Student: The target is peptidyl-tRNA hydrolase from Chironomini, with this sequence: MTLIQYIIVRKDLMKALKWNIGAVITQCCHAVAAINEMTRDNDELTKQYLSTENIDKMHKCVLGIENQEKLEELHKKLNDNGVISKLWIEQPENIPTCIALKPYEKESVQEYFKDLKLMR

The starting minibinder is: GEPLTEADLRFIVARARIILEAAGGRDDVAVESVLHKYFSSRADIEAFVRVARESGDPRVAALAEEILERSR

This is the structural model for those sequences.
């Protein structure tokens, strides 16, 4: 059983909006902190992922997605299929930047991301 | 990295206008957002101040001056 946390981040934040890499990394940090807090008390996989046995090996996978429209389409698809995630909405601009899933067994969710590549 | 180009700086001025409007009068929020997202060097901040002053937008100019002050 391989627990993993998927993170999907817009590639156009740096390319089109000219954000520096630190700002992009922070988006992912926000989304992860949020989804972990939202699920830590009521989700057995999140509890296992954050447990003392696993705290030093919390595997994550960061994938790139083209733009806002594709990110929102993916978020809707995840929600429609009961896949628990957080869409981070950056303030003050009120723009979606990334999705963080709660921890899952990799095989249970990996098909949703088959067309995406590692963030480069 | 490489210094921000004149085109980059003009783009950031346009983004700063949008961010100031979105912040709804909370200029400290806009200042932090622009500083965090766009600048990693004092040289780029100084170039931004020049371009912001020349833009003719007093709110963007004031934001740029505050970013410069925070970088001291």
């Amino acid at each position: 059983m391989t627990l993993i946390q998927y993170i999907i981040v817009r590639k156009d934040l740096m390319k089109a909006l000219k954000w520096n890499i630190g700002a992009v990394i922070t988006q992912c940090c926000h989304a992860v902190a949020a989804i972990n807090e939202m699920t830590r008390d009521n989700d057995e996989l999140t509890k296992q992922y954050l447990s003392t046995e696993n705290i030093d090996k919390m595997h994550k996978c960061v994938l790139g997605i083209e733009n806002q429209e594709k990110l929102e389409e993916l978020h809707k698809k995840l929600n429609d299929n009961g896949v628990i995630s957080k869409l981070w909405i950056e303030q003050p601009e009120n723009i979606p930047t990334c999705i963080a899933l709660k921890p899952y067994e990799k095989e249970s969710v990996q098909e949703y991301f088959k067309d995406l590549k590692l963030m480069r | 990295g490489e210094p921000l180009t004149e085109a980059d700086l003009r783009f950031i001025v346009a983004r700063a206008r949008i961010i100031l409007e979105a912040a709804g009068g909370r200029d400290d929020v806009a200042v932090e957002s622009v500083l965090h997202k766009y600048f990693s060097s004092r040289a780029d901040i100084e170039a931004f101040v020049r371009v912001a002053r020349e833009s003719g937008d007093p709110r963007v100019a004031a934001l740029a001056e505050e970013i410069l002050e925070r970088s001291r």

Tutor: All the structures and binding outcomes here are computed predictions, and none is a laboratory measurement.

Student: The first candidate changes the binder's phenylalanine 11 to tryptophan, isoleucine 19 to tyrosine and phenylalanine 39 to serine. What happens?

Tutor: It is predicted to bind far more weakly. In the parent sequence's first helix, Phe11 rests against target Leu17 and Lys18, and Ile19 against target Pro92 and Glu93, while loop residue Phe39 grazes target Asn20. Larger rings may fit poorly, but no reliable pose emerges to show that.

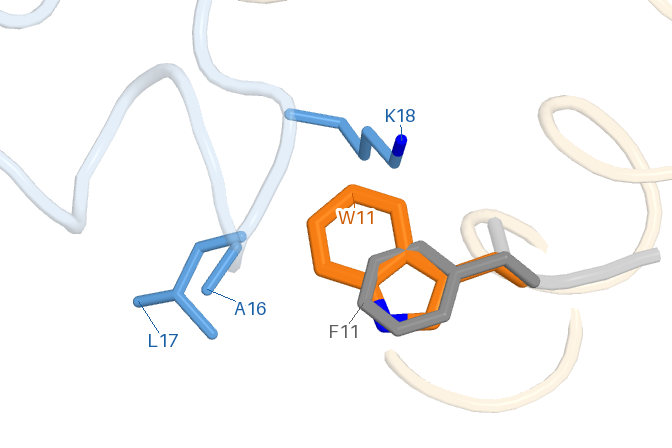
Phenylalanine 11 to tryptophan, overlaid on the parent pose near target Ala16, Leu17 and Lys18, with the old side chain gray, the new orange and the target blue. Each close-up shows one of several predicted models, with close polar atoms joined by dashes; the text goes by what most predictions agree on, which may be fewer bonds.

Student: What about phenylalanine 11 to leucine, lysine 37 to arginine and tyrosine 38 to lysine?

Tutor: A large predicted loss. The parent's Lys37, in the second helix, lies against target Trp19 and Ala23 and forms salt bridges with target Glu90 and Glu93. Tyr38 covers target Lys18 and Trp19. Placing a positive charge beside that lysine could be costly, though the new pose is too uncertain to tell.

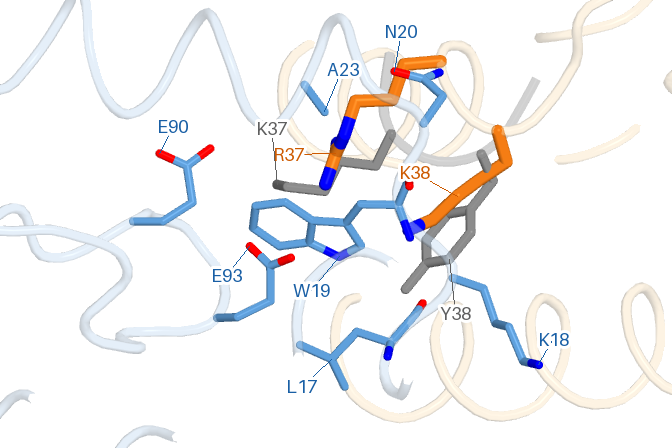
Lysine 37 to arginine and tyrosine 38 to lysine, overlaid on the parent pose near target Leu17 to Asn20, Glu90 and Glu93.

Student: And leucine 35 to arginine with tyrosine 38 to phenylalanine?

Tutor: That comes out ahead in the prediction and becomes the parent sequence. Phe38 gives up tyrosine's hydrogen bond to the target Leu17 backbone but stays against target Lys18 and Trp19, suggesting that the ring matters more than the hydroxyl. Position 35 makes no lasting target contact either way, yet its contribution cannot be excluded.

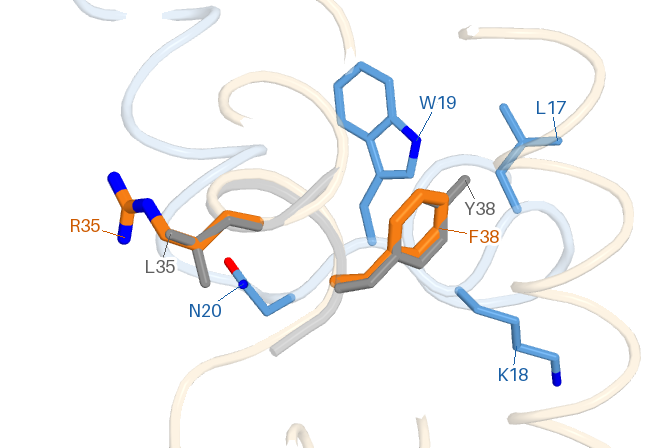
Tyrosine 38 to phenylalanine and leucine 35 to arginine, with target Leu17, Lys18, Trp19 and Asn20.

Student: How does isoleucine 19 to tyrosine fare alone?

Tutor: It is predicted to diminish binding. Tyr19 still meets target Pro92 and Glu93 and adds a hydrogen bond to the glutamate, but binder Ala23 loses contact with the proline. The ring's bulk may cost more than the bond supplies.

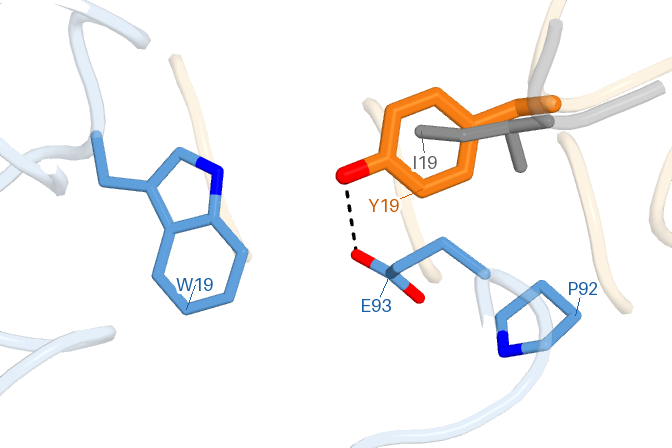
Isoleucine 19 to tyrosine, with target Trp19, Pro92 and Glu93.

Student: Next come alanine 22 to isoleucine, serine 33 to arginine and lysine 37 to methionine.

Tutor: These fall far behind in the prediction, without a dependable pose. The parent's Ala22 and Ser33 are small residues near target Pro92, so larger ones might crowd it. Methionine also cannot form Lys37's salt bridges. Either could contribute.

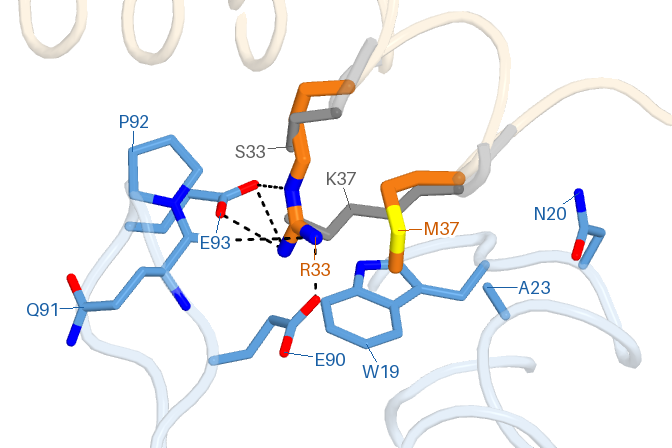
Lysine 37 to methionine and serine 33 to arginine, with target Trp19, Asn20, Ala23 and Glu90 to Glu93.

Student: What does alanine 22 to glycine do?

Tutor: Predicted binding is about unchanged, so the parent stays. Without the methyl group, position 22 only brushes target Pro92. Meanwhile, binder His36 gains a hydrogen bond to target Thr26, and Lys37 settles against target Glu93, perhaps compensating.

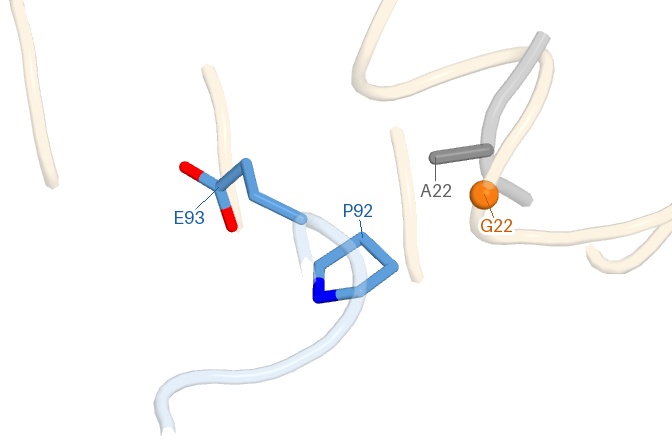
Alanine 22 to glycine, with target Pro92 and Glu93.

Student: And histidine 36 to methionine?

Tutor: The prediction is essentially level with the parent, which is retained. Met36 gives up histidine's contacts with Ala23 and Thr26 on the target helix but keeps the backbone hydrogen bond to target Asn20. Those side-chain contacts appear dispensable.

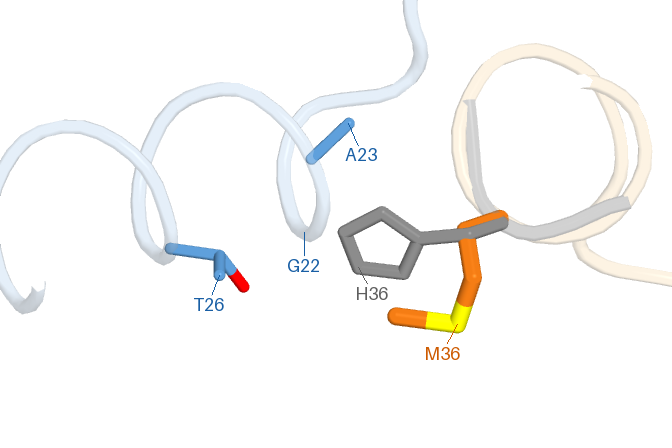
Histidine 36 to methionine, with target Gly22, Ala23 and Thr26.

Student: Suppose we combine phenylalanine 11 to tyrosine, arginine 15 to isoleucine and phenylalanine 39 to tyrosine.

Tutor: The candidate is predicted to bind much more weakly. The parent's Arg15 lightly touches target Leu17 and Glu93, so removing its charge might matter, as might a hydroxyl at position 11 beside that leucine. With no trustworthy pose, the cause remains open.

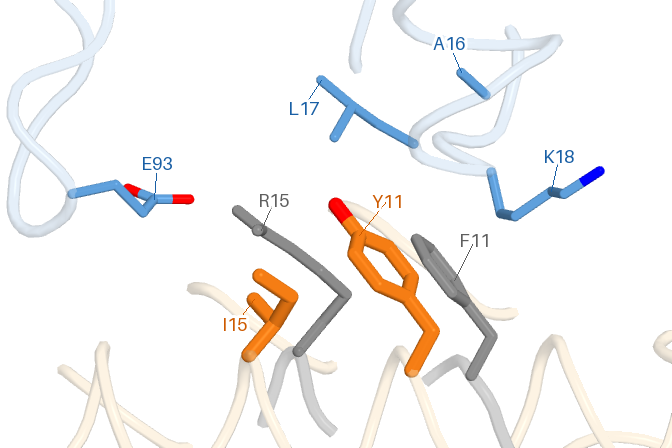
Phenylalanine 11 to tyrosine and arginine 15 to isoleucine, with target Ala16, Leu17, Lys18 and Glu93.

Student: What about histidine 36 to tryptophan and phenylalanine 38 to tyrosine?

Tutor: Together they give a predicted loss. Trp36 lacks histidine's contacts with target Ala23 and Thr26, but so did the tolerated methionine. Tyr38 stays against target Lys18 and Trp19 without recovering its former hydrogen bond. Tryptophan's bulk or an unpaired hydroxyl could be responsible.

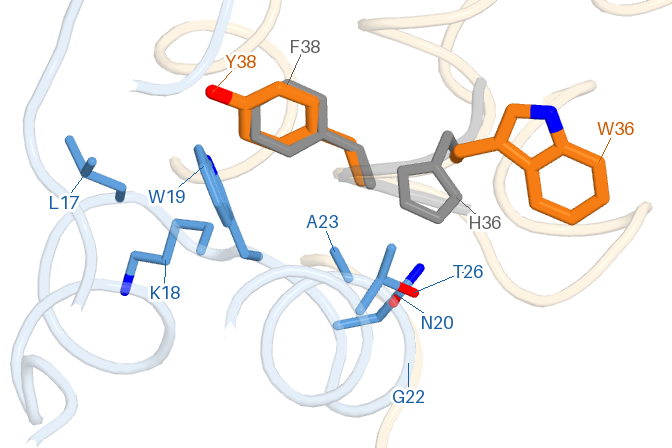
Phenylalanine 38 to tyrosine and histidine 36 to tryptophan, with target Leu17 to Asn20, Gly22, Ala23 and Thr26.

Student: Now aspartate 8 to tyrosine, valine 29 to methionine and histidine 36 to isoleucine?

Tutor: They are predicted to diminish binding sharply. Tyr8, in the first helix, touches target Lys18 but cannot replace aspartate's salt bridge. Met29 reaches target Gln91 as well as Pro92, while binder Ile19 and Ala22 lose that proline. Ile36 leaves target Ala23 and Thr26. A new hydrogen bond from binder Ser33 to target Glu93 apparently cannot offset these changes.

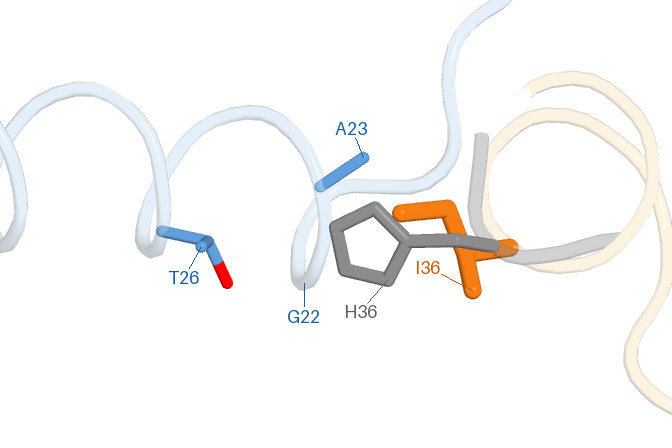
Histidine 36 to isoleucine, with target Gly22, Ala23 and Thr26.

Student: How about phenylalanine 11 to alanine with isoleucine 45 to valine?

Tutor: Predicted binding holds about steady, and neither is kept. Ala11 retains target Lys18 but loses Leu17. Binder Ile12 now meets that lysine and Arg15 that leucine, so neighbors seem able to cover for the ring. Position 45, in the third helix, has no regular target contact.

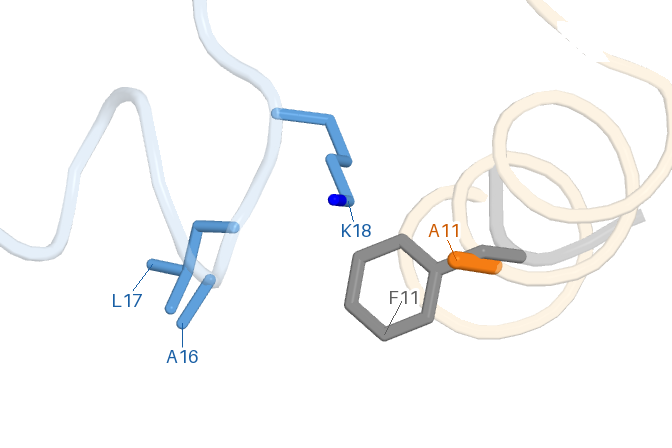
Phenylalanine 11 to alanine, with target Ala16, Leu17 and Lys18.

Student: And valine 29 to tyrosine, serine 33 to methionine and lysine 37 to isoleucine?

Tutor: This set comes out behind in the prediction. Tyr29 hydrogen-bonds to the target Gln91 backbone, Met33 lies against target Glu90 and Pro92, and binder Arg15 pairs with target Glu93. However, Ile37 forfeits lysine's salt bridges and its contact with target Ala23, and Phe38 slips off target Trp19. Those losses plausibly outweigh the additions.

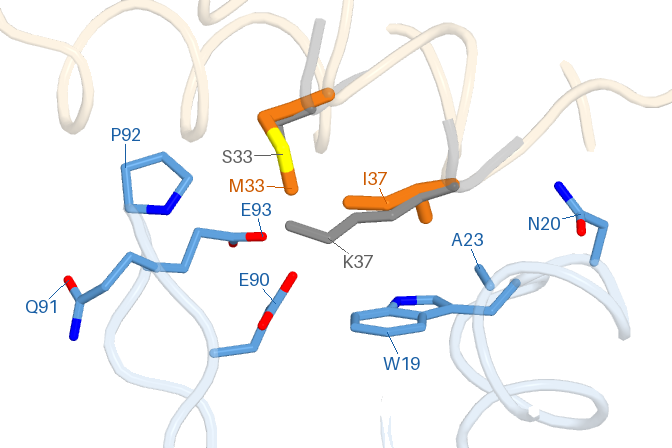
Lysine 37 to isoleucine and serine 33 to methionine, with target Trp19, Asn20, Ala23 and Glu90 to Glu93.

Student: What follows from aspartate 8 to tyrosine, phenylalanine 11 to tyrosine and alanine 22 to tryptophan?

Tutor: A steep predicted loss, with no convincing pose. The substitutions remove the acidic partner of target Lys18, add a hydroxyl near target Leu17 and put a large ring beside target Pro92. Their effects cannot be separated.

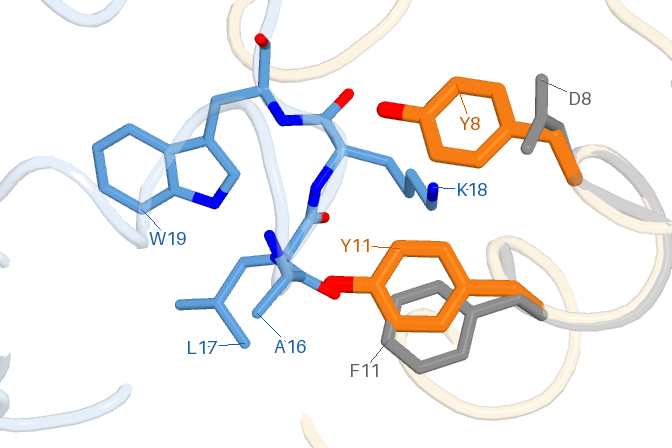
Phenylalanine 11 to tyrosine and aspartate 8 to tyrosine, overlaid on the parent pose near target Ala16 to Trp19.

Student: What about phenylalanine 11 to valine by itself?

Tutor: It is predicted to boost binding and joins the parent sequence. Val11 keeps target Lys18 while losing Leu17, and binder Ile12 and Arg15 move against the lysine and leucine respectively. The alanine candidate showed the same shift without a gain, so contacts explain only part of this. Valine may leave its neighbors room while offering more nonpolar surface than alanine.

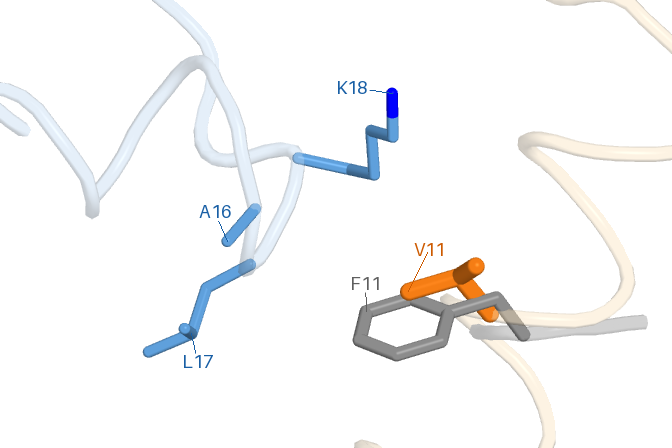
Phenylalanine 11 to valine, with target Ala16, Leu17 and Lys18.

Student: Then glycine 1 to serine, leucine 4 to lysine and arginine 42 to glutamate?

Tutor: This candidate is predicted to bind more tightly, and all three carry forward. Lys4, in the opening loop, hydrogen-bonds to the target Lys18 backbone, where leucine had no stable contact. Positions 1 and 42 make no sustained target contact, and binder Lys37 and Phe39 shed some backbone hydrogen bonding to target Asn20. The new bond may help, but no candidate isolates it.

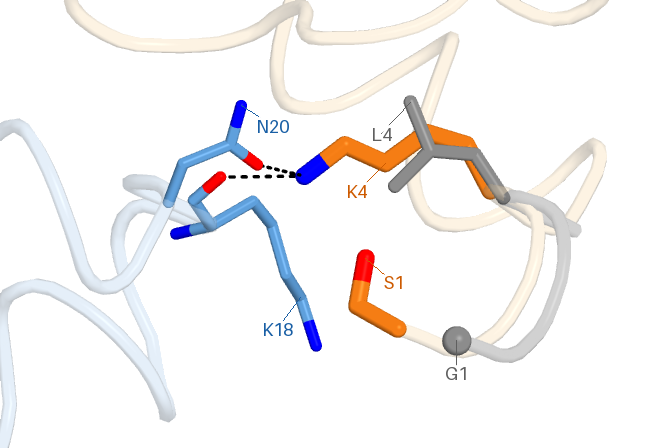
Leucine 4 to lysine and glycine 1 to serine, with target Lys18 and Asn20.

Student: How does isoleucine 19 to methionine compare?

Tutor: It comes out behind in the prediction. In this parent, Ile19 touches target Glu93. Methionine also reaches target Pro92, as does binder Ser33, but His36 loses target Thr26. Since tyrosine fell behind too, a compact, branched side chain may fit this spot better.

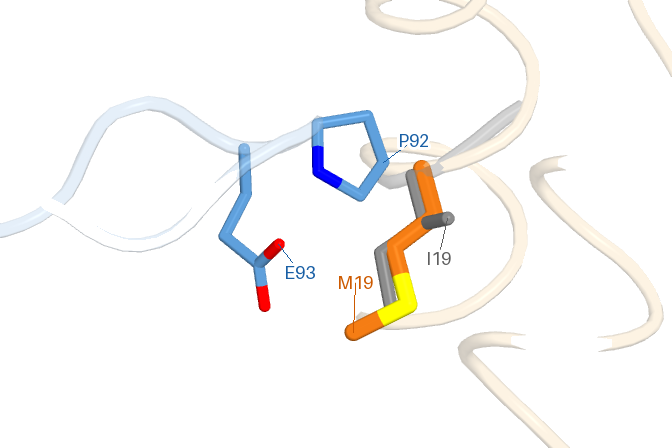
Isoleucine 19 to methionine, with target Pro92 and Glu93.

Student: And arginine 15 to glutamate with alanine 23 to methionine?

Tutor: The predicted loss is large. Glu15 scarcely reaches target Leu17, which arginine lay against, and brings negative charge toward an acidic target loop. Met23 presses against target Pro92, while binder Val29 loses that proline and His36 loses target Thr26. Charge reversal and crowding are both plausible causes.

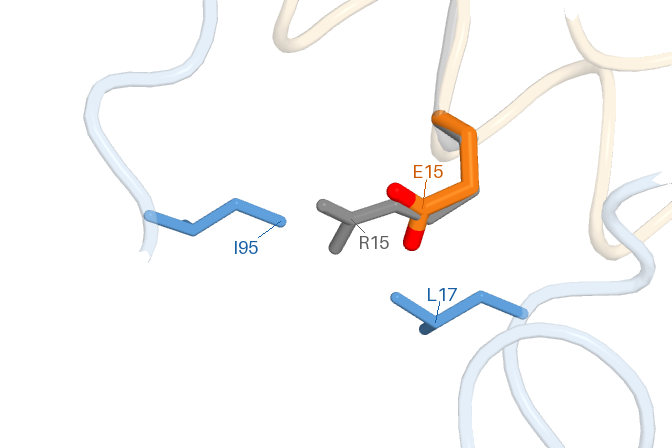
Arginine 15 to glutamate, with target Leu17 and Ile95.

Student: What does serine 40 to leucine do?

Tutor: It is predicted to bind more weakly. Ser40, in a loop, skims target Asn20, whereas leucine makes no persistent contact. Binder Phe39 now meets that asparagine, but Lys4 loses its hydrogen bond to target Lys18. Perhaps the loop shifts the binder, though the contacts do not establish why.

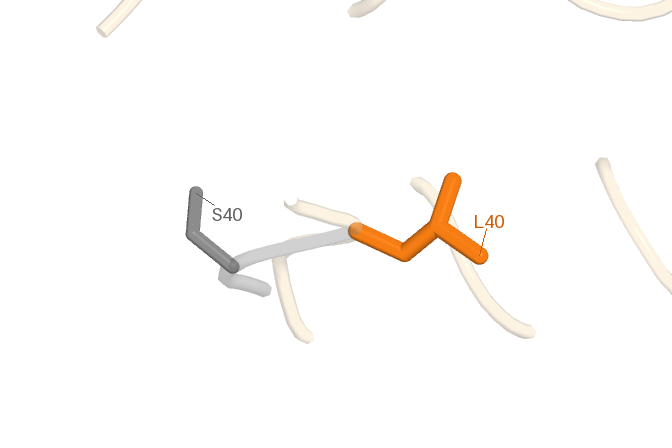
Serine 40 to leucine, with the old binder overlaid on the new pose and no target residue close enough to draw.

Student: Which design is best overall?

Tutor: The one combining glycine 1 to serine, leucine 4 to lysine, phenylalanine 11 to valine, leucine 35 to arginine, tyrosine 38 to phenylalanine and arginine 42 to glutamate. It is predicted to bind far more tightly than the start, with a confidently modelled interface: SEPKTEADLRVIVARARIILEAAGGRDDVAVESVRHKFFSSEADIEAFVRVARESGDPRVAALAEEILERSR

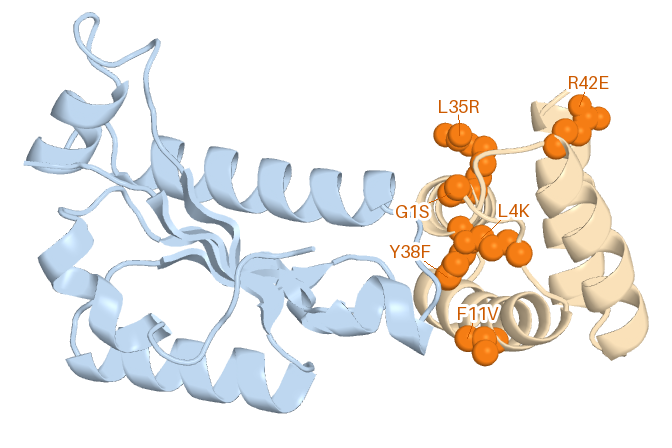
The final complex, with the target pale blue, the binder pale orange and side chains differing from the start shown as orange spheres.

Student: So what does this target want from a binder?

Tutor: The predictions favor gripping its Leu17 to Asn20 stretch and its Glu90 to Glu93 stretch together. Binder Lys37 links them, with a long side chain against target Trp19, a backbone hydrogen bond to Asn20 and a positive tip pairing with Glu90 and Glu93. Every candidate replacing it falls behind, though always with other substitutions.

Around target Leu17 and Lys18, they favor acidic Asp8, a hydrogen-bond donor in Lys4, compact nonpolar Val11 and Ile12, and long Arg15. In the final model, Val11 touches both target residues. Phe38 supplies a nonpolar ring against target Lys18 and Trp19. Near target Pro92 and Glu93, they favor Ile19 and modest side chains at binder positions 22, 23, 29 and 33. Position 36 accepts histidine or methionine, and position 40 prefers serine to leucine.

The predictions argue against removing the salt bridges, placing large rings at position 11 or crowding target Pro92, although much of that evidence comes from combined substitutions. Extra contacts alone do not ensure a predicted gain.